Target, a RelE/ParE family toxin from Fastidiosibacteraceae: MRNYKIKKFASESKHISDADLKETLNYFASLDDLGKQRYSLGGSLYKLKVATDNKGKSGSSRTIIVFSDGVVCYWVHCFKKNEKENFTKRELVDFKKLSSILLSLSDSDVQTLIADKKLFEVI
Starting binder, a 67-residue minibinder: DKKSEFFEIIIELLEDILKILKKRGGTDDEESKKLMAFAIELLKDLIKHYGSKEAEELLKKFEEELS

Predicted complex (target, then binder):
């Protein structure tokens, strides 16, 4: 499954390793449909908690992903628990429309964005 | 106006999508038409809800690529 982060997410998530992102996605992707639905924001949007491997105490970041099972994941937004707990109905509508755009990107489109440093592969 | 982190994320991505469409030199293929339609719909919602000049200017650029 292809795994990408958009430029804005990369700048927001400098404290999160790609390994932590990948581990969280692997766990989420392993869940059955009912298990995945617990994290659903509707459409192809999910809210995941990513445990960070910080020296010191445990931390976590809230993330928003666009996910198509077996196909692709786009990491689109990262924030801390005390920054935002809930999304407005309007924010969710806008993000669902954004998800349609991301899921319409071809492999060629993705490579163009990577070459322009607007999208980054999670390795 | 009330701009959010979500508005900024969306605008930046749509600017990148416009760049892809410009590199293709047109919107004759199905993939380009789909991207264009999604982008225009989202921009209209952003204009309606936030009244953003940035979104209005970007919508004009997308509509120019349609012609």

The binder met the target mainly through two helices. From helix 1, F6, I9, I10, L13, I17 and I20 faced a largely hydrophobic strip of the target that included H77, F87, F95, L98, I101, L102 and L113. Charged residues lined its edges: the binder's E8 paired with the target's K8, D16 with K118, K23 with D116 and R24 with D109. From helix 2, L35, F38 and L42 covered the target's I101, L105 and L98, while D45 paired with K97 and H49 and Y50 sat by R90. Nothing here was measured in a laboratory; the structures are computed models, and each verdict of better or worse rests on a structure prediction model's own scoring of the interface.

The first variant carried I to R at position 17 and L to I at position 35. In the parent, I17 packed against the target's I101, and L35 against I101 and L105. The way I see it, this pair of swaps is a predicted loss for binding, and the parent was kept. R17 still lay against I101, reached L105, and added a hydrogen bond to S104 and a salt bridge to D109. I35, however, kept only a slight contact with S104. The new polar contacts probably did not repay the hydrophobic cover lost at position 35.

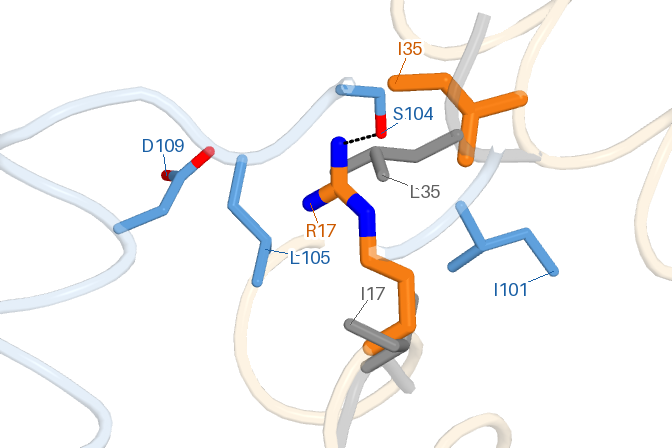
I17R and L35I near the target's I101, S104, L105 and D109, with the old side chains in gray, the new ones in orange and the target's residues in blue. Only one of the repeated predictions is pictured each time, with dashes for its possible hydrogen bonds; the text goes by what most predictions agree on, which may be fewer bonds.

The next variant combined D to W at position 16 with K to T at position 34. D16 had packed against the target's L113 and K118 and formed a salt bridge with K118; K34 had only grazed S104. Relative to the parent, the double swap makes the binder a poorer predicted binder of the target, so it was dropped. W16 spread over I6, L113, K118 and L119, while T34 touched nothing steadily. Tryptophan gained surface but carries no charge to pair with K118, which may be part of the cost.

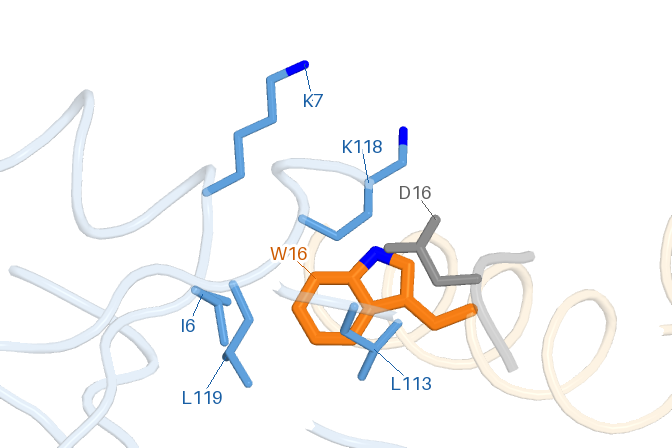
D16W beside the target's I6, K7, L113, K118 and L119.

Position 16 changed again in the following variant, D to I, together with E to H at position 12. E12 had made only slight contact with the target's K8, and D16 held K118 as before. Given these swaps, the variant is expected to fall short of the parent in binding the target, and the parent stood. H12 packed against I6, K7 and K8 and hydrogen-bonded to the backbone of K8; I16 packed against I6 and L113. Here too the salt bridge to K118 was gone, a plausible reason that the added contacts did not help.

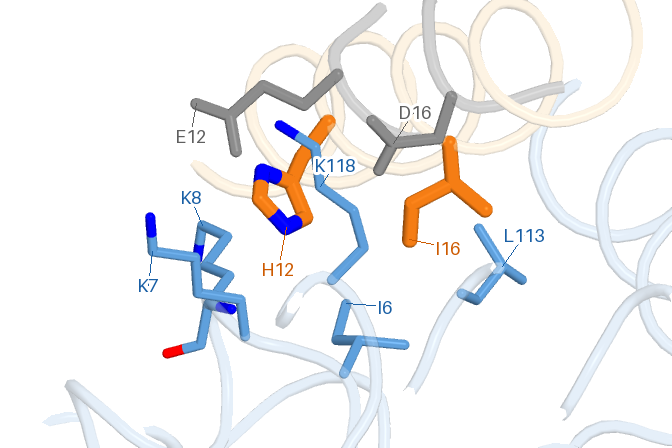
D16I and E12H around the target's I6, K7, K8, L113 and K118.

Then came F to L at position 6 with K to F at position 23. F6 had packed against the target's H77, K84, F87, E91 and F95, and K23 had formed a salt bridge with D116. The way I see it, the combination is a loss for predicted binding, and it was not carried forward. L6 kept only E91 and F95, and F23 found no lasting partner. Leucine is smaller than phenylalanine and lacks its ring, and F23 cannot pair with an acid; either change could have contributed.

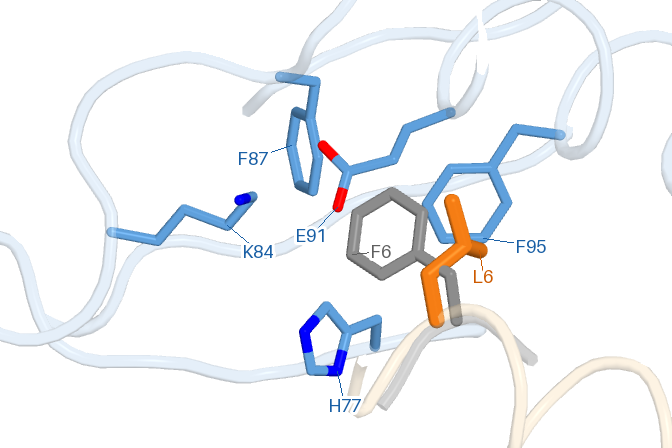
F6L against the target's H77, K84, F87, E91 and F95.

The next variant made L to V at position 14 and K to R at position 34. Both old residues sat at the margin, L14 lightly touching the target's I101 and K34 lightly touching S104. Relative to the parent, this variant is a poorer binder of the target by prediction, and the parent remained. V14 and R34 made the same slight contacts as before. Some packing disappeared elsewhere, including I10 on F95 and L42 on L98, but the contacts at the swapped positions do not explain the result.

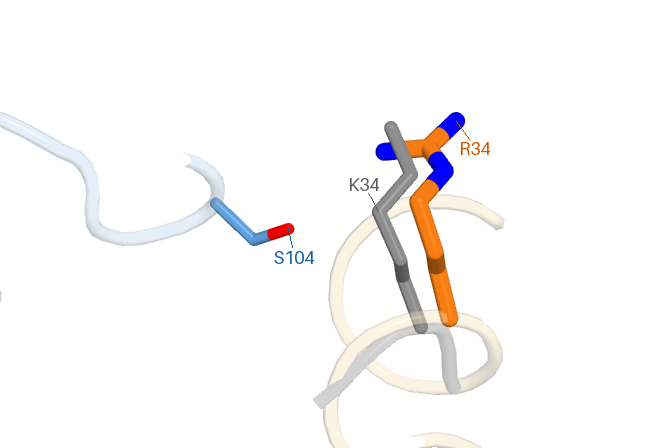
K34R next to the target's S104.

K to T at position 19 and E to Q at position 31 followed. K19 had no steady contact with the target, and E31 had only brushed S106. Given these swaps, the variant is expected to equal the parent in binding the target, and the parent was retained. T19 came lightly against D116, while Q31 formed hydrogen bonds to the backbone of S104 and to D109. Why those extra bonds brought no predicted advantage is not clear from the contacts.

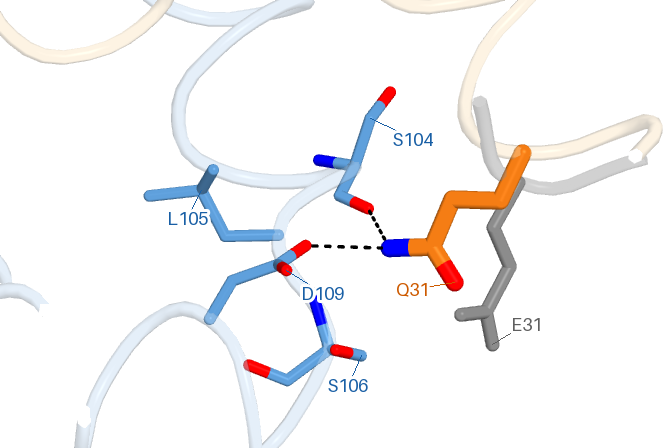
E31Q with the target's S104, L105, S106 and D109.

Next, E to D at position 12 was paired with L to V at position 13. E12 had lightly touched the target's K8, and L13 had packed against L98 and L102. The way I see it, this pair is a gain for predicted binding, and it became the new parent. D12 still only touched K8, and V13 kept L98 but lost L102. Elsewhere, the binder's E5 formed salt bridges with K8 and K80. Those may have helped, but E5 had made the same bridges in two losing variants, so the cause stays open.

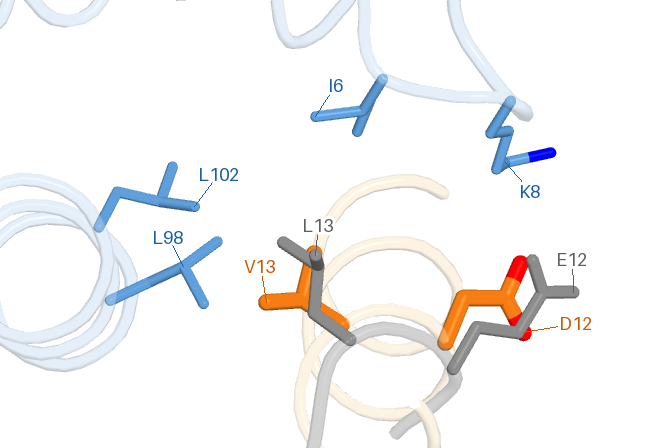
L13V and E12D near the target's I6, K8, L98 and L102.

On this parent, F to Y at position 6 was tried with E to D at position 31. F6 now packed against the target's H77, F79, F87, E91 and F95, and E31 had no steady contact. Relative to the parent, the result is an equivalent binder of the target, as predicted, and the swaps were not kept. Y6 exchanged H77 for I64 and held the rest; D31 remained without a partner. Tyrosine keeps the aromatic ring, which probably preserved most of the packing.

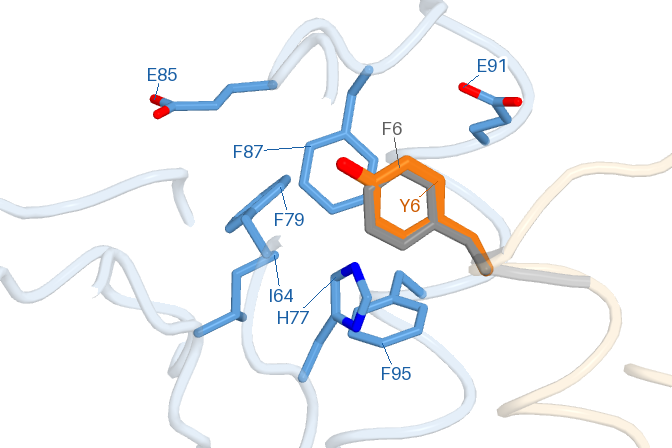
F6Y among the target's I64, H77, F79, E85, F87, E91 and F95.

The following variant joined L to Y at position 21 with E to Q at position 31. Neither L21 nor E31 had a steady contact with the target. Given these swaps, the variant is expected to surpass the parent in binding the target, and it became the new parent. Y21 packed against D109 and hydrogen-bonded to it, and Q31 hydrogen-bonded to the backbone of S104. The binder's D16 also gained a salt bridge with K7. Two idle positions now had polar partners, a likely source of the gain, though the swaps cannot be separated.

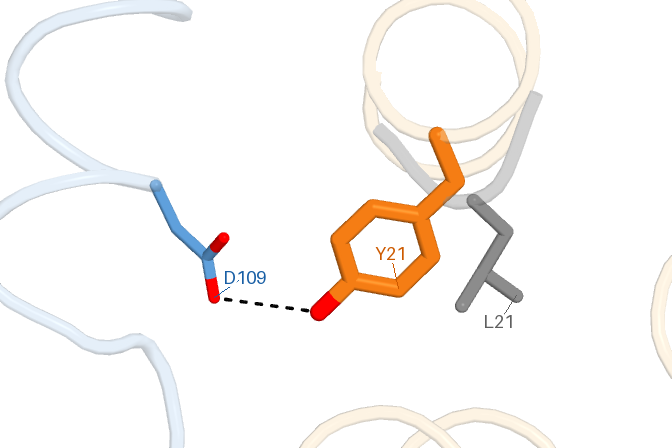
L21Y beside the target's D109.

Next were I to T at position 9 and D to T at position 16. I9 had packed against the target's K8, H77 and F95; D16 had paired with K7 and packed against K118. The way I see it, this combination is a large predicted loss for binding, and the parent stayed. T9 made only faint contact with I6 and K8, and T16 packed against L113 and K118 without a salt bridge. Threonine is smaller and more polar than isoleucine, so the lost cover over H77 and F95 probably mattered, alongside the lost charge.

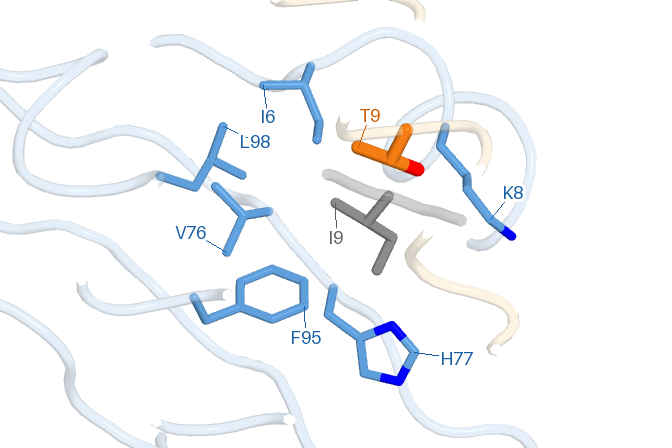
I9T near the target's I6, K8, V76, H77, F95 and L98.

A further variant put F to K at position 6 and V to L at position 13. F6 had packed against the target's H77, F79, F87, E91 and F95, and V13 against L98. Relative to the parent, this gives an equivalent binder of the target in the model's estimate, and the parent was unchanged. K6 lost H77 but kept the other four and added a salt bridge with E83; L13 regained L102. Lysine's long chain and its charge may together have offset the missing ring.

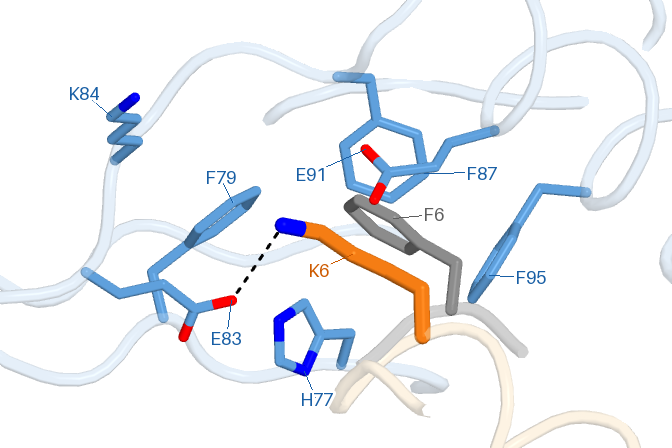
F6K with the target's H77, F79, E83, K84, F87, E91 and F95.

I to N at position 20 was then combined with F to I at position 38. I20 had packed against the target's D109, T112 and L113, and F38 against I101. Given these swaps, the variant is expected to equal the parent in binding the target, and neither was adopted. N20 hydrogen-bonded to D109 and stayed packed against T112 and L113; I38 still covered I101. The binder's Y21 lost its contacts with D109, so the new hydrogen bond may simply have replaced an old one.

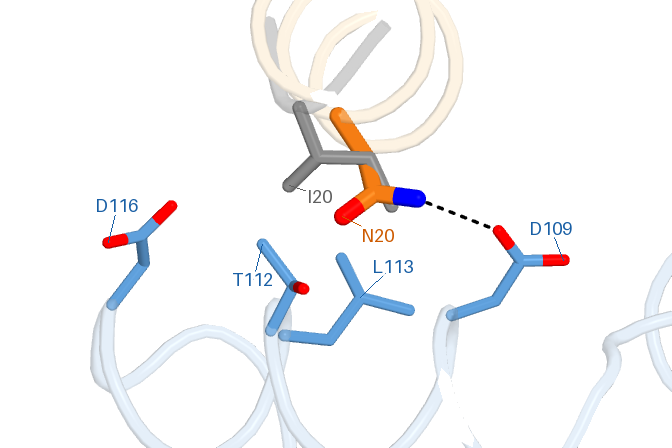
I20N facing the target's D109, T112, L113 and D116.

The next variant held S to K at position 4 and R to N at position 24. S4 had hydrogen-bonded to the target's E91, and R24 had formed a salt bridge with D109. The way I see it, the pair is a large loss for predicted binding, and the parent was kept. K4 had no steady contact, and N24 only skimmed D109. Asparagine is uncharged and cannot replace that salt bridge, a probable contributor, although the lost bond at position 4 may also count.

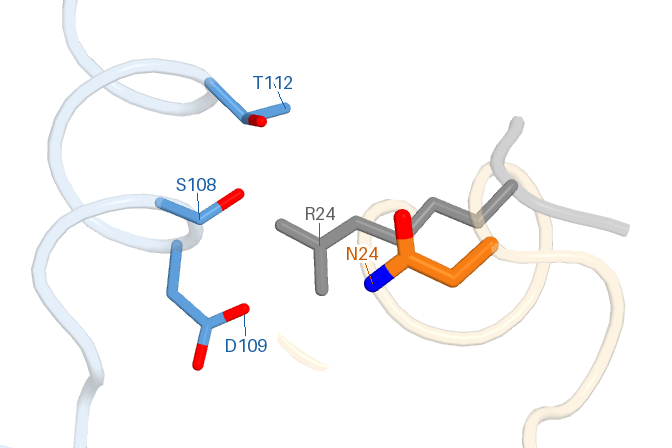
R24N by the target's S108, D109 and T112.

L to M at position 35 and D to W at position 45 came next. L35 had packed against the target's I101, S104 and L105; D45 had paired with K97 while lying close to the like-charged D94. Relative to the parent, the variant is a poorer predicted binder of the target, and it was set aside. M35 lost L105. W45 packed against V93 and K97 and hydrogen-bonded to D94, but its salt bridge was gone, as were those of the binder's E5 to K8 and K80. The loss of charge pairing is a reasonable suspect.

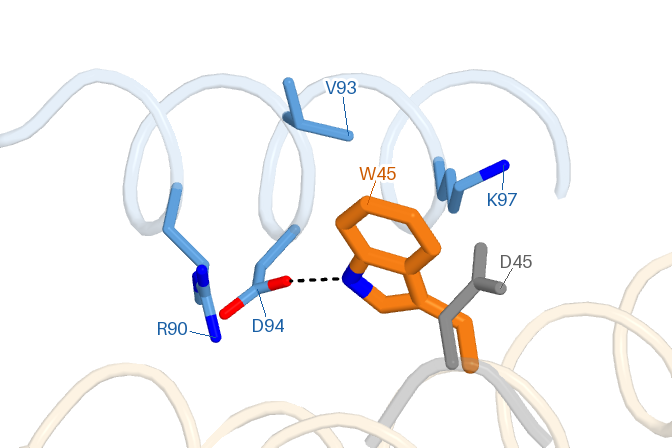
D45W close to the target's R90, V93, D94 and K97.

After that, S to Q at position 32 accompanied F to D at position 38. S32 had no steady contact, and F38 had packed against the target's I101. Given these swaps, the variant is expected to surpass the parent in binding the target, and it became the new parent. Q32 still touched nothing steadily, and D38 still lay against I101. The binder's Q31 gained a hydrogen bond to D109, but an acid beside isoleucine is no obvious improvement, and the contacts leave the gain largely unexplained.

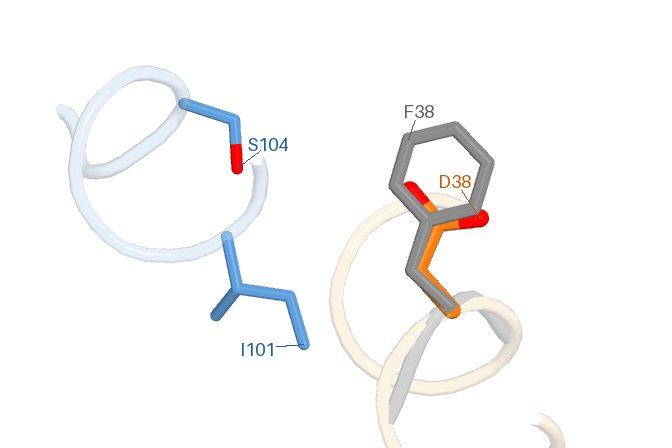
F38D at the target's I101 and S104.

The last variant used K to E at position 19 and D to S at position 45. K19 had sat near the like-charged K118 of the target, and D45 had paired with K97 close to D94. The way I see it, this pair is a non-event for predicted binding, and the parent was not replaced. E19 formed a salt bridge with K118, and S45 hydrogen-bonded to D94 but gave up K97. One salt bridge gained and one lost may roughly cancel.

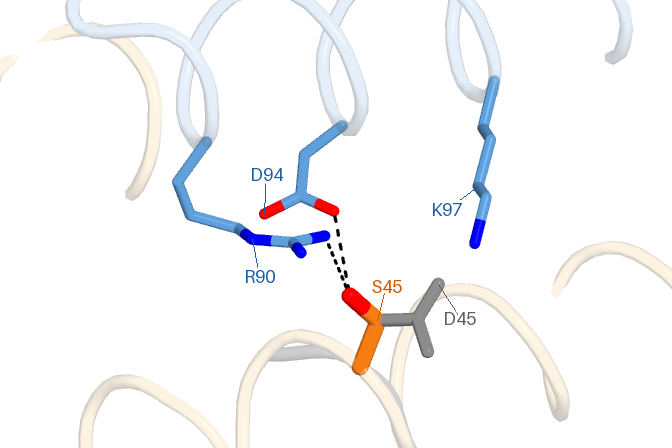
D45S beside the target's R90, D94 and K97.

The best design overall was therefore the variant with S32Q and F38D, which also carried E12D, L13V, L21Y and E31Q. It was predicted to bind far better than the starting design, with a confidently modelled interface.

Final binder: DKKSEFFEIIIDVLEDILKIYKKRGGTDDEQQKKLMADAIELLKDLIKHYGSKEAEELLKKFEEELS

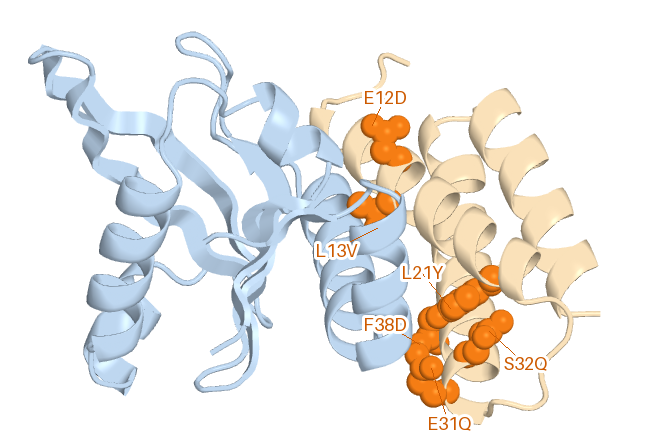
The whole final complex, with the target in pale blue, the binder in pale orange and the side chains that differ from the start as orange spheres.

The predictions favor a binder that fills this target's hydrophobic strip from helix 1 and pairs charges around it. Position 9 appears to need a bulky hydrophobic residue over H77 and F95. Position 6 accepted phenylalanine, tyrosine or lysine, all able to span F79, F87 and F95; leucine appeared only in a losing pair. Leucine at position 35 looks worth keeping, since isoleucine and methionine both came in losing pairs. An acid at position 16, near K7 and K118, is favored: tryptophan, isoleucine and threonine all lost there, though always beside another swap. Arginine at position 24 and lysine at position 23 suit the acidic D109 and D116. Tyrosine at 21 and glutamine at 31 can add polar contacts with D109 and S104. Positions 19, 20 and 38 were more tolerant, and position 45 accepted aspartate or serine, while tryptophan there came in a losing pair. What to avoid is trading a salt bridge for mere bulk, or shrinking the side chains that cover the strip. Because every variant changed two positions at once, these remain leads rather than settled rules.